The starting design is a nanobody set against a DUF3243 domain-containing protein from Dialister.

Target: MTKIEQLKAELIRLTVEKGYPEELGTLMAAQLGTEYAMNRMVSYLSHVTPGSAEEMVDEMLAICDDRNFFMEKKKAEHYQQKYNQMLWDAKNN

Starting nanobody: QVQLQESGGGLVQAGGSLRLSCAASGSISSTSVTTWYRQAPGKQREWVATMLKDGQTAYASSVEGRFTLSRDNAKNTVYLQMNSLKPEDTAVYYCNLLKDDVNYWGQGTQVTVSS

The predicted pose of the binder on its target:
């Protein structure tokens, strides 16, 4: 089982453990897309019990937006491309 | 594989109603999850509502009681009925379909609510 498959399974497990439908976990994993982004979401659900599906999905969207925002800011701000790629790969969604 | 077409957006006065459609080119059914998102210019993308495979629905608190999801499997279409519209509902609305662990996106449809 690959690392990304392990993280997807853990994300889904945590989603159900927190009282939310399995399919929301699958939706979030697909949106997050990368090991880094999924790790962030797994960490969030390991330490936080969202009070609603909305709160949970909003955190997932924030993780996705950080990846996109970070990549665009790095391009515009003349950061080292290698550093940007490393961070992007780690956070990828 | 699957292509989505949103429609039904437009200009409406506050308190009005619109019905958005998300039509899929391939079969949609109890094997897929449909989600509506929206995004106003300069703002973050916001989750609106999700219909799960079994037809269970969940809504953002800002739209609950006003927006209703429904599905017509024969037409491969999911609907978002939007009632009691407010200016803050103004956004481009996007349909997302999750099928076989793959996300499909539509192009978006503009909804503008004037006071």

Numbering runs sequentially along each chain, without an antibody scheme. All the structures are generated by a model, and the effects on binding are predicted from them, not measured.

The nanobody sits on a mostly helical surface. In CDR2, L52 and K53 meet the target around P21 and E23. In CDR3, L98 rests on target T26 and L27, D101 pairs with target K8, and N103 hydrogen-bonds to target A30 and Q31. The framework joins in, with Y37, W47 and W105 against target L61, V57 and Q31, respectively.

## Candidate 1

We begin with D101E/N103Y. Binder D101 forms a salt bridge with target K8, while N103 hydrogen-bonds to target Q31 and the A30 backbone. The candidate ranks lower than the start. It has no reliable placement, and we cannot yet separate the replacements.

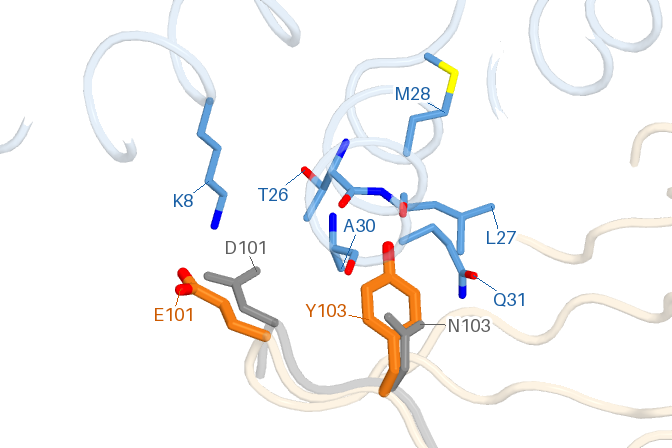
D101E/N103Y is overlaid on the earlier pose, with old side chains gray, new ones orange, and target residues including K8, A30 and Q31 blue. Throughout, dashed lines are the polar contacts of just the one model drawn; the description keeps to bonds found in a majority of the models.

## Candidate 2

Next comes T35N/L52E. Binder T35 grazes target L27, and L52 lies against target P21 and E23. This pair comes out behind, with its position uncertain. A glutamate beside target E23 might be repelled, though either replacement could be responsible.

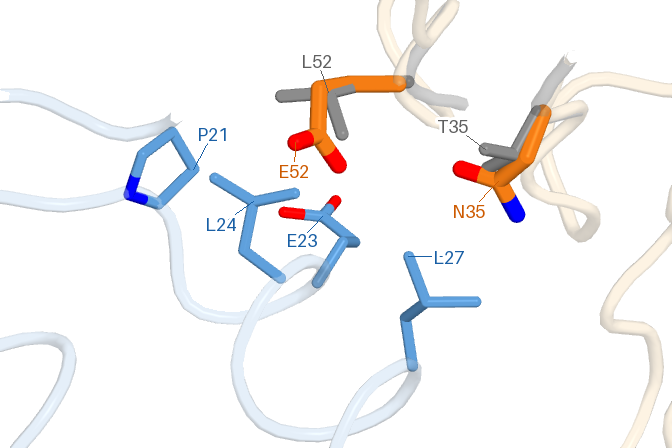
T35N/L52E appears on the earlier pose near target P21, E23 and L27.

## Candidate 3

Now T35N alone alters that light touch on target L27. It ranks lower, and the model cannot settle on a pose. A more polar amide may be a poor neighbor for leucine.

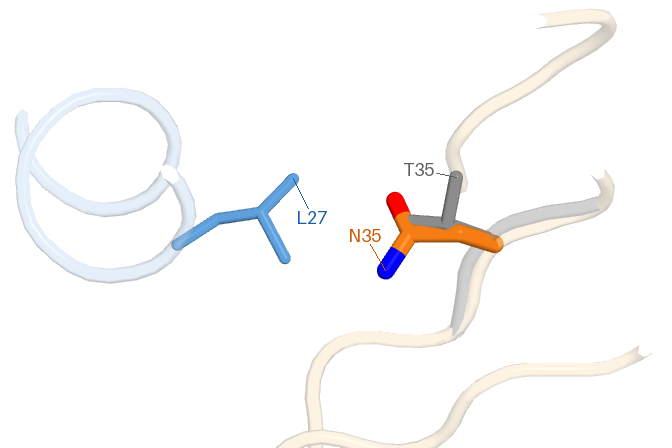
T35N is superimposed on the earlier pose beside target L27.

## Candidate 4

L98R replaces the leucine resting on target T26 and L27. The prediction puts it behind. No dependable complex emerges, but a long, charged side chain plausibly suits this partly nonpolar patch poorly.

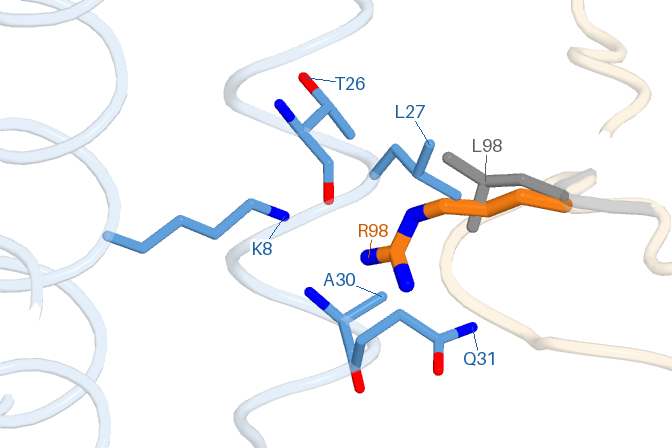
L98R is laid onto the earlier pose near target K8, T26 and L27.

## Candidate 5

T35R/D101L changes the threonine near target L27 and the aspartate paired with target K8. The result ranks lower, without a clear pose. Adding charge beside a leucine or removing it beside a lysine could each be costly.

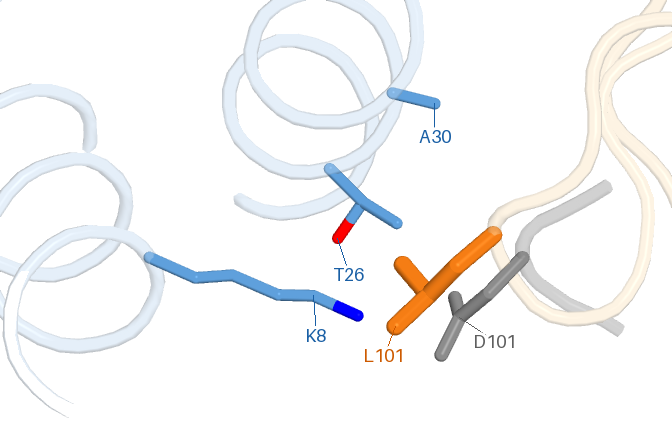
D101L is shown on the earlier pose with target K8, T26 and A30.

## Candidate 6

In V33I/N103F, the old valine has no stable contact, while the asparagine bonds to target A30 and Q31. The candidate comes out behind, so the start remains our working design. Its placement is unresolved, though phenylalanine cannot supply those side-chain hydrogen bonds.

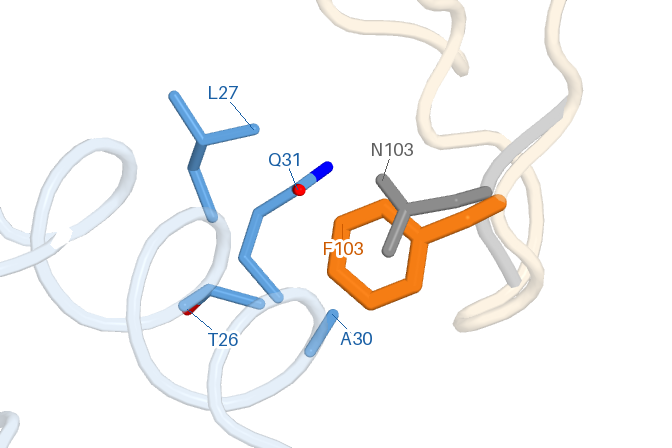
N103F is overlaid on the earlier pose by target A30 and Q31.

## Candidate 7

Take V33I by itself, at the CDR1 valine that lacks a steady partner. It ranks higher and becomes the working design. I33 now leans on target E23, probably because its extra carbon closes a small gap. This points to N103F as the liability in the previous pair.

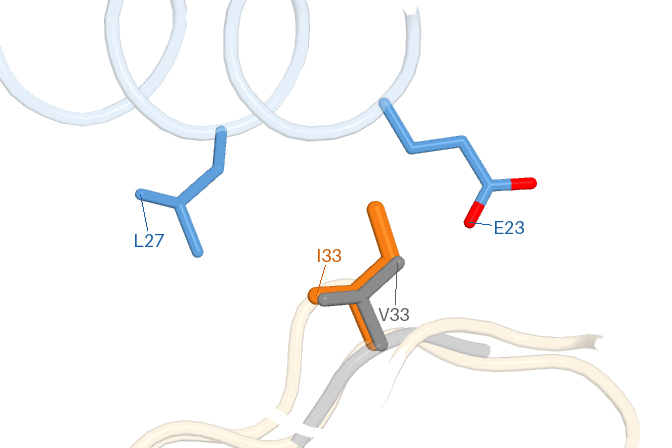
V33I is shown with target E23 and L27.

## Candidate 8

L52F puts a ring where leucine meets target P21 and E23. The ranking is essentially unchanged, and leucine stays. F52 touches target E23 and L24, apparently trading one nonpolar contact for another.

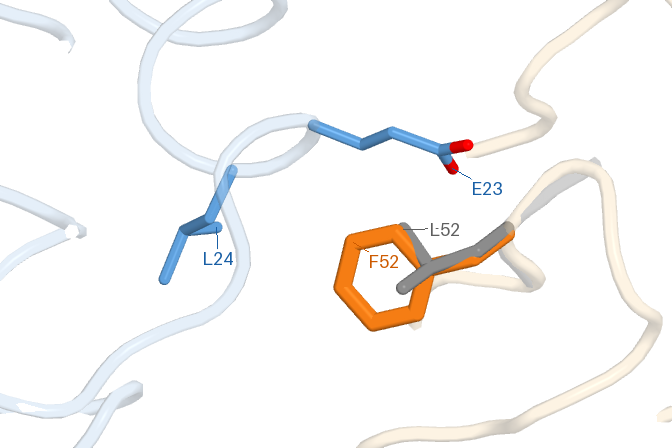
L52F appears near target E23 and L24, with the old binder overlaid on the new pose.

## Candidate 9

L52N swaps that same leucine, on target P21 and E23, for an amide of similar size. It comes out far behind. The nanobody adopts another pose, in which N52 has no consistent partner. Nonpolar character here seems to help hold the original arrangement.

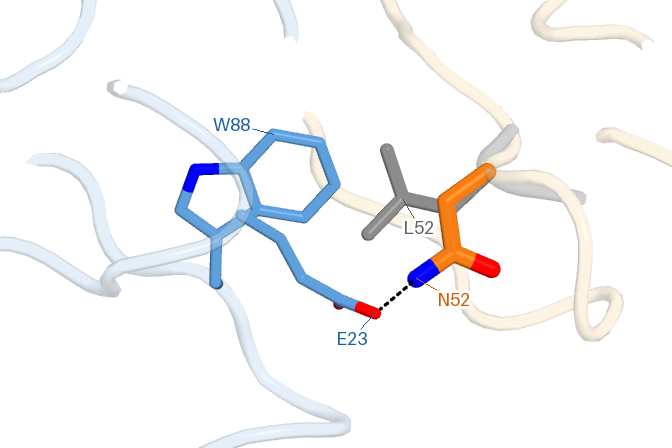
L52N appears with target E23 and W88, the old binder superimposed on the new pose.

## Candidate 10

N103E places an acid where asparagine bonds to target Q31 and the A30 backbone. This ranks far lower, and no trustworthy pose results. Charged glutamate cannot donate a hydrogen bond to a backbone carbonyl, which may be what this site needs.

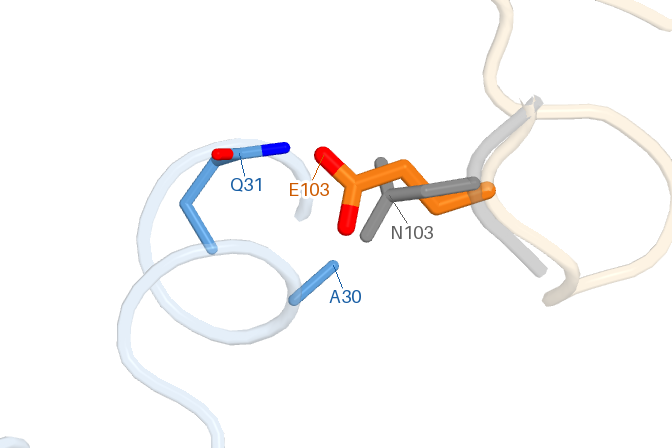
N103E is laid onto the earlier pose beside target A30 and Q31.

## Candidate 11

L98Y enlarges a leucine that, in the working design, covers target T26, L27 and A30. The prediction places it behind. Y98 keeps those neighbors, and binder N96 even gains a hydrogen bond to target Q31, so the contacts do not explain the loss.

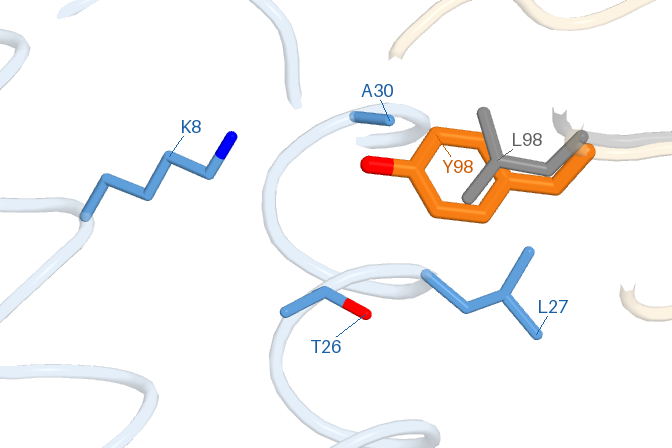
L98Y is drawn among target T26, L27 and A30.

## Candidate 12

T35V/L52Y alters the threonine brushing target L27 and the leucine on target P21 and E23. It comes out about level and is not kept. V35 sits more fully against target L27, while Y52 retains only E23. A small gain and loss may cancel.

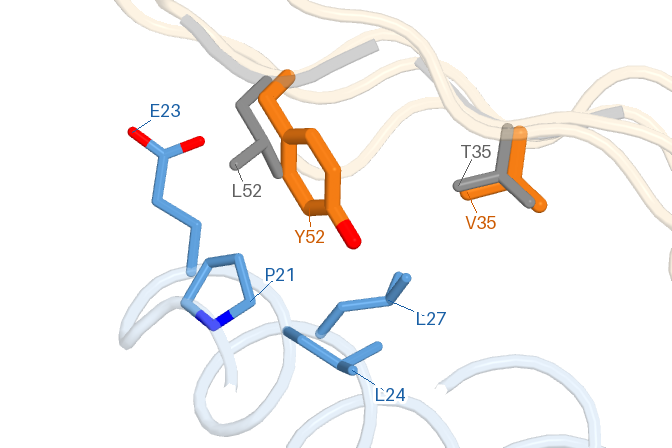
T35V/L52Y is shown with target P21, E23, L24 and L27.

## Candidate 13

Now consider K53S/D54S. Binder K53 lies against target E23 and bonds to it through its backbone, while D54 has no regular contact. The pair comes out ahead, and both are carried forward. S53 keeps the backbone bond and adds a side-chain hydrogen bond to target E23, which S54 just reaches. The new bond may help, as may removing an acid near E23, but we cannot divide the credit.

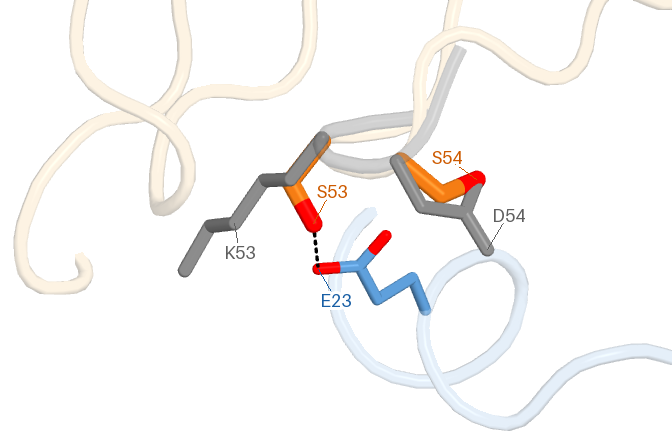
K53S/D54S is drawn beside target E23.

## Candidate 14

With N96K/L98Y, we change an asparagine skimming target L27 and Q31 and the leucine now on target T26 and A30. The candidate ranks far lower and cannot be placed reliably. L98Y is already unfavorable alone, and burying a lysine may add to the cost.

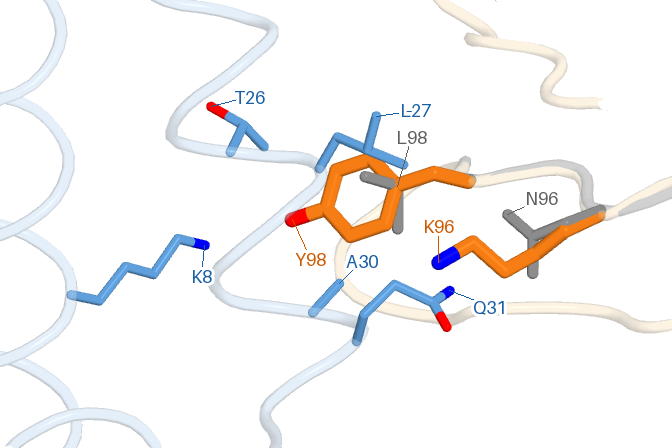
N96K/L98Y is overlaid on the earlier pose near target T26, L27, A30 and Q31.

## Candidate 15

Q56M/A58L changes CDR2, where Q56 only grazes target P21 and A58 has no steady partner. It ranks higher, and both replacements enter the working design. M56 settles against target P21, and L58 reaches target L24. Together they probably bury more nonpolar surface, though neither is tested alone.

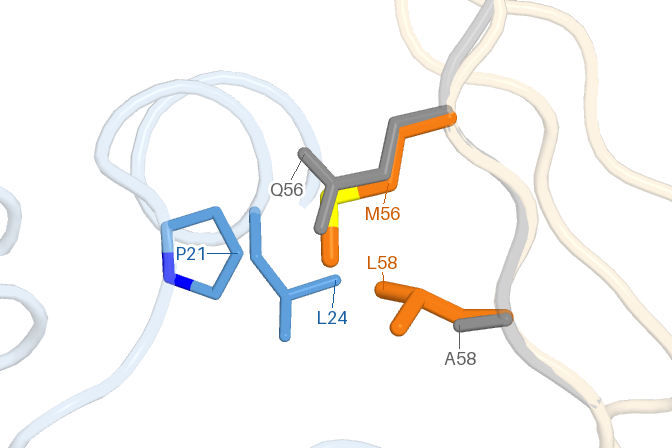
Q56M/A58L appears with target P21 and L24, the old binder laid onto the new pose.

## Candidate 16

S32Y/L52F changes a serine without lasting contacts and the leucine on target P21 and E23. The prediction is roughly a tie, so the working design stands. Y32 finds no partner. F52 adds target L24 while binder L58 loses it, suggesting that they compete for one surface.

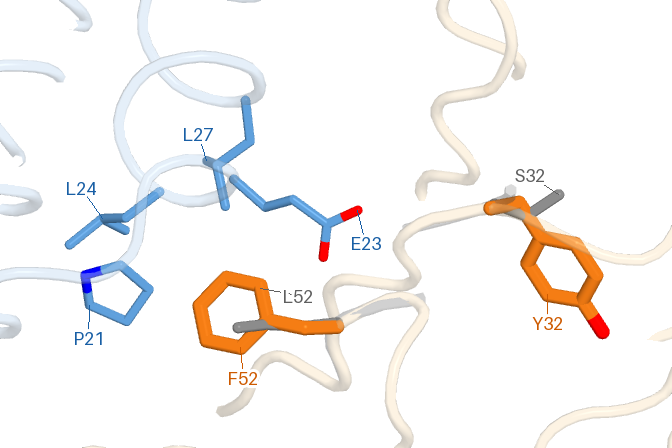
S32Y/L52F is shown with target P21, E23 and L24.

## Candidate 17

D101E lengthens the acid paired with target K8. It ranks about the same, and aspartate stays. E101 makes no persistent contact, so the salt bridge appears dispensable here. That casts suspicion on N103Y in our first candidate.

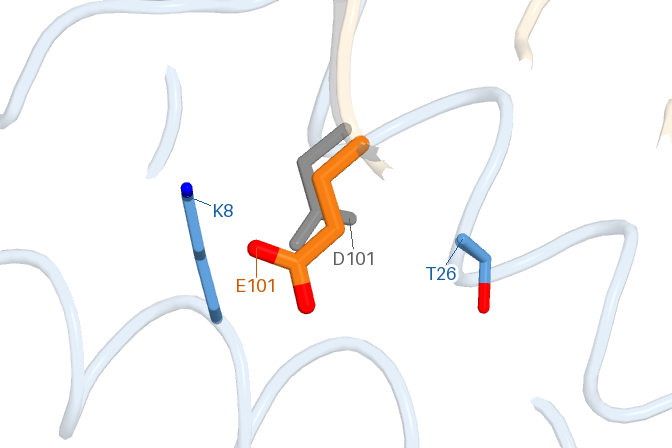
D101E is drawn near target K8 and T26.

## Candidate 18

S53H/L98F replaces the serine bonded to target E23 and the leucine on target T26 and A30. It falls far behind in the prediction. H53 touches and bonds to E23 but loses the backbone bond. F98 and binder I33 gain target L27, while binder L58 and W105 lose target L24 and Q31, respectively. The added bulk may lever other parts of the interface apart.

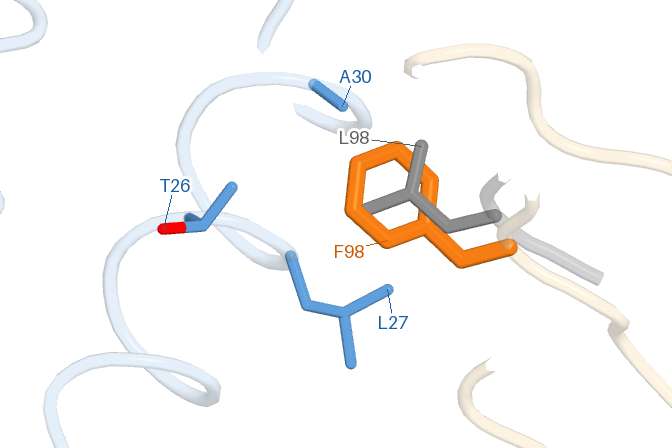
L98F is shown among target T26, L27 and A30.

## Candidate 19

L52N/D101S changes the leucine on target P21 and E23 along with the partner of target K8. This ranks far lower. In a different pose, N52 hydrogen-bonds to target D58, and S101 to target A53 and E54. Since L52N alone also shifts the pose, it is the likelier cause.

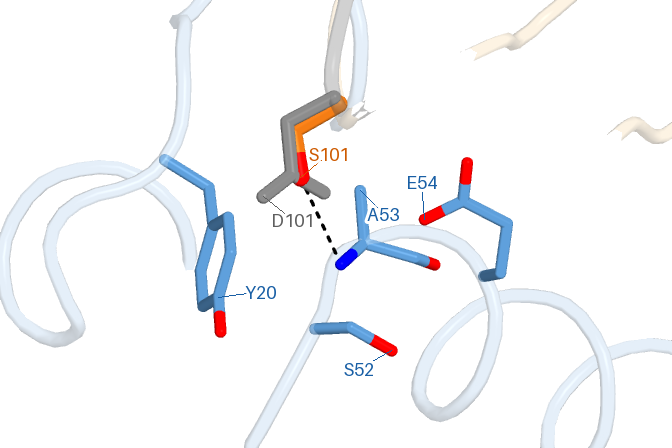
D101S appears near target A53 and E54, with the old binder overlaid on the new pose.

## What the predictions favor

The best design carries V33I/K53S/D54S/Q56M/A58L. It ranks far higher than the start, with a confidently predicted interface.

Final nanobody: QVQLQESGGGLVQAGGSLRLSCAASGSISSTSITTWYRQAPGKQREWVATMLSSGMTLYASSVEGRFTLSRDNAKNTVYLQMNSLKPEDTAVYYCNLLKDDVNYWGQGTQVTVSS

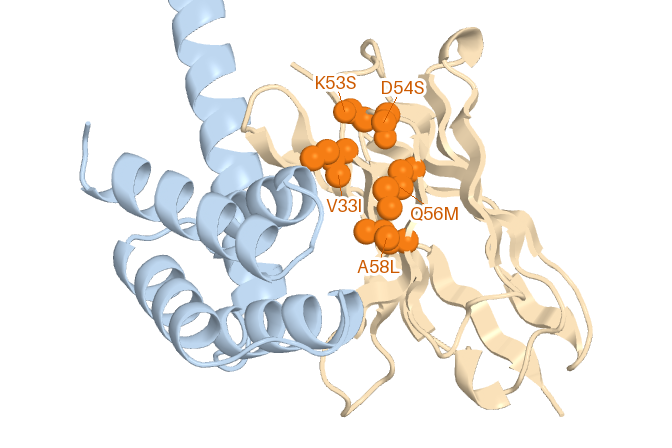
The final complex shows the target in pale blue, the binder in pale orange, and side chains changed from the start as orange spheres.

The predictions favor nonpolar cover over target P21 and L24, supplied by binder L52, M56 and L58. Position 52 tolerates aromatic rings without clear gain. Around target E23, they favor isoleucine at binder 33 and the serine pair at 53 and 54, with S53 providing hydrogen bonds.

Along target T26 to Q31, the preference is for leucine at binder 98 and asparagine at 103. The framework contacts persist but go untested: Y37, W47 and W105 provide aromatic packing, and S61 bonds to target E54. In the final complex, binder Q44 also bonds to target D65.

On the binder, the predictions argue against asparagine at 35 or 52, arginine or rings at 98, and an acid or a ring at 103. They favor modest additions of close packing that leave the hydrogen bonds to target E23, A30 and Q31 in place.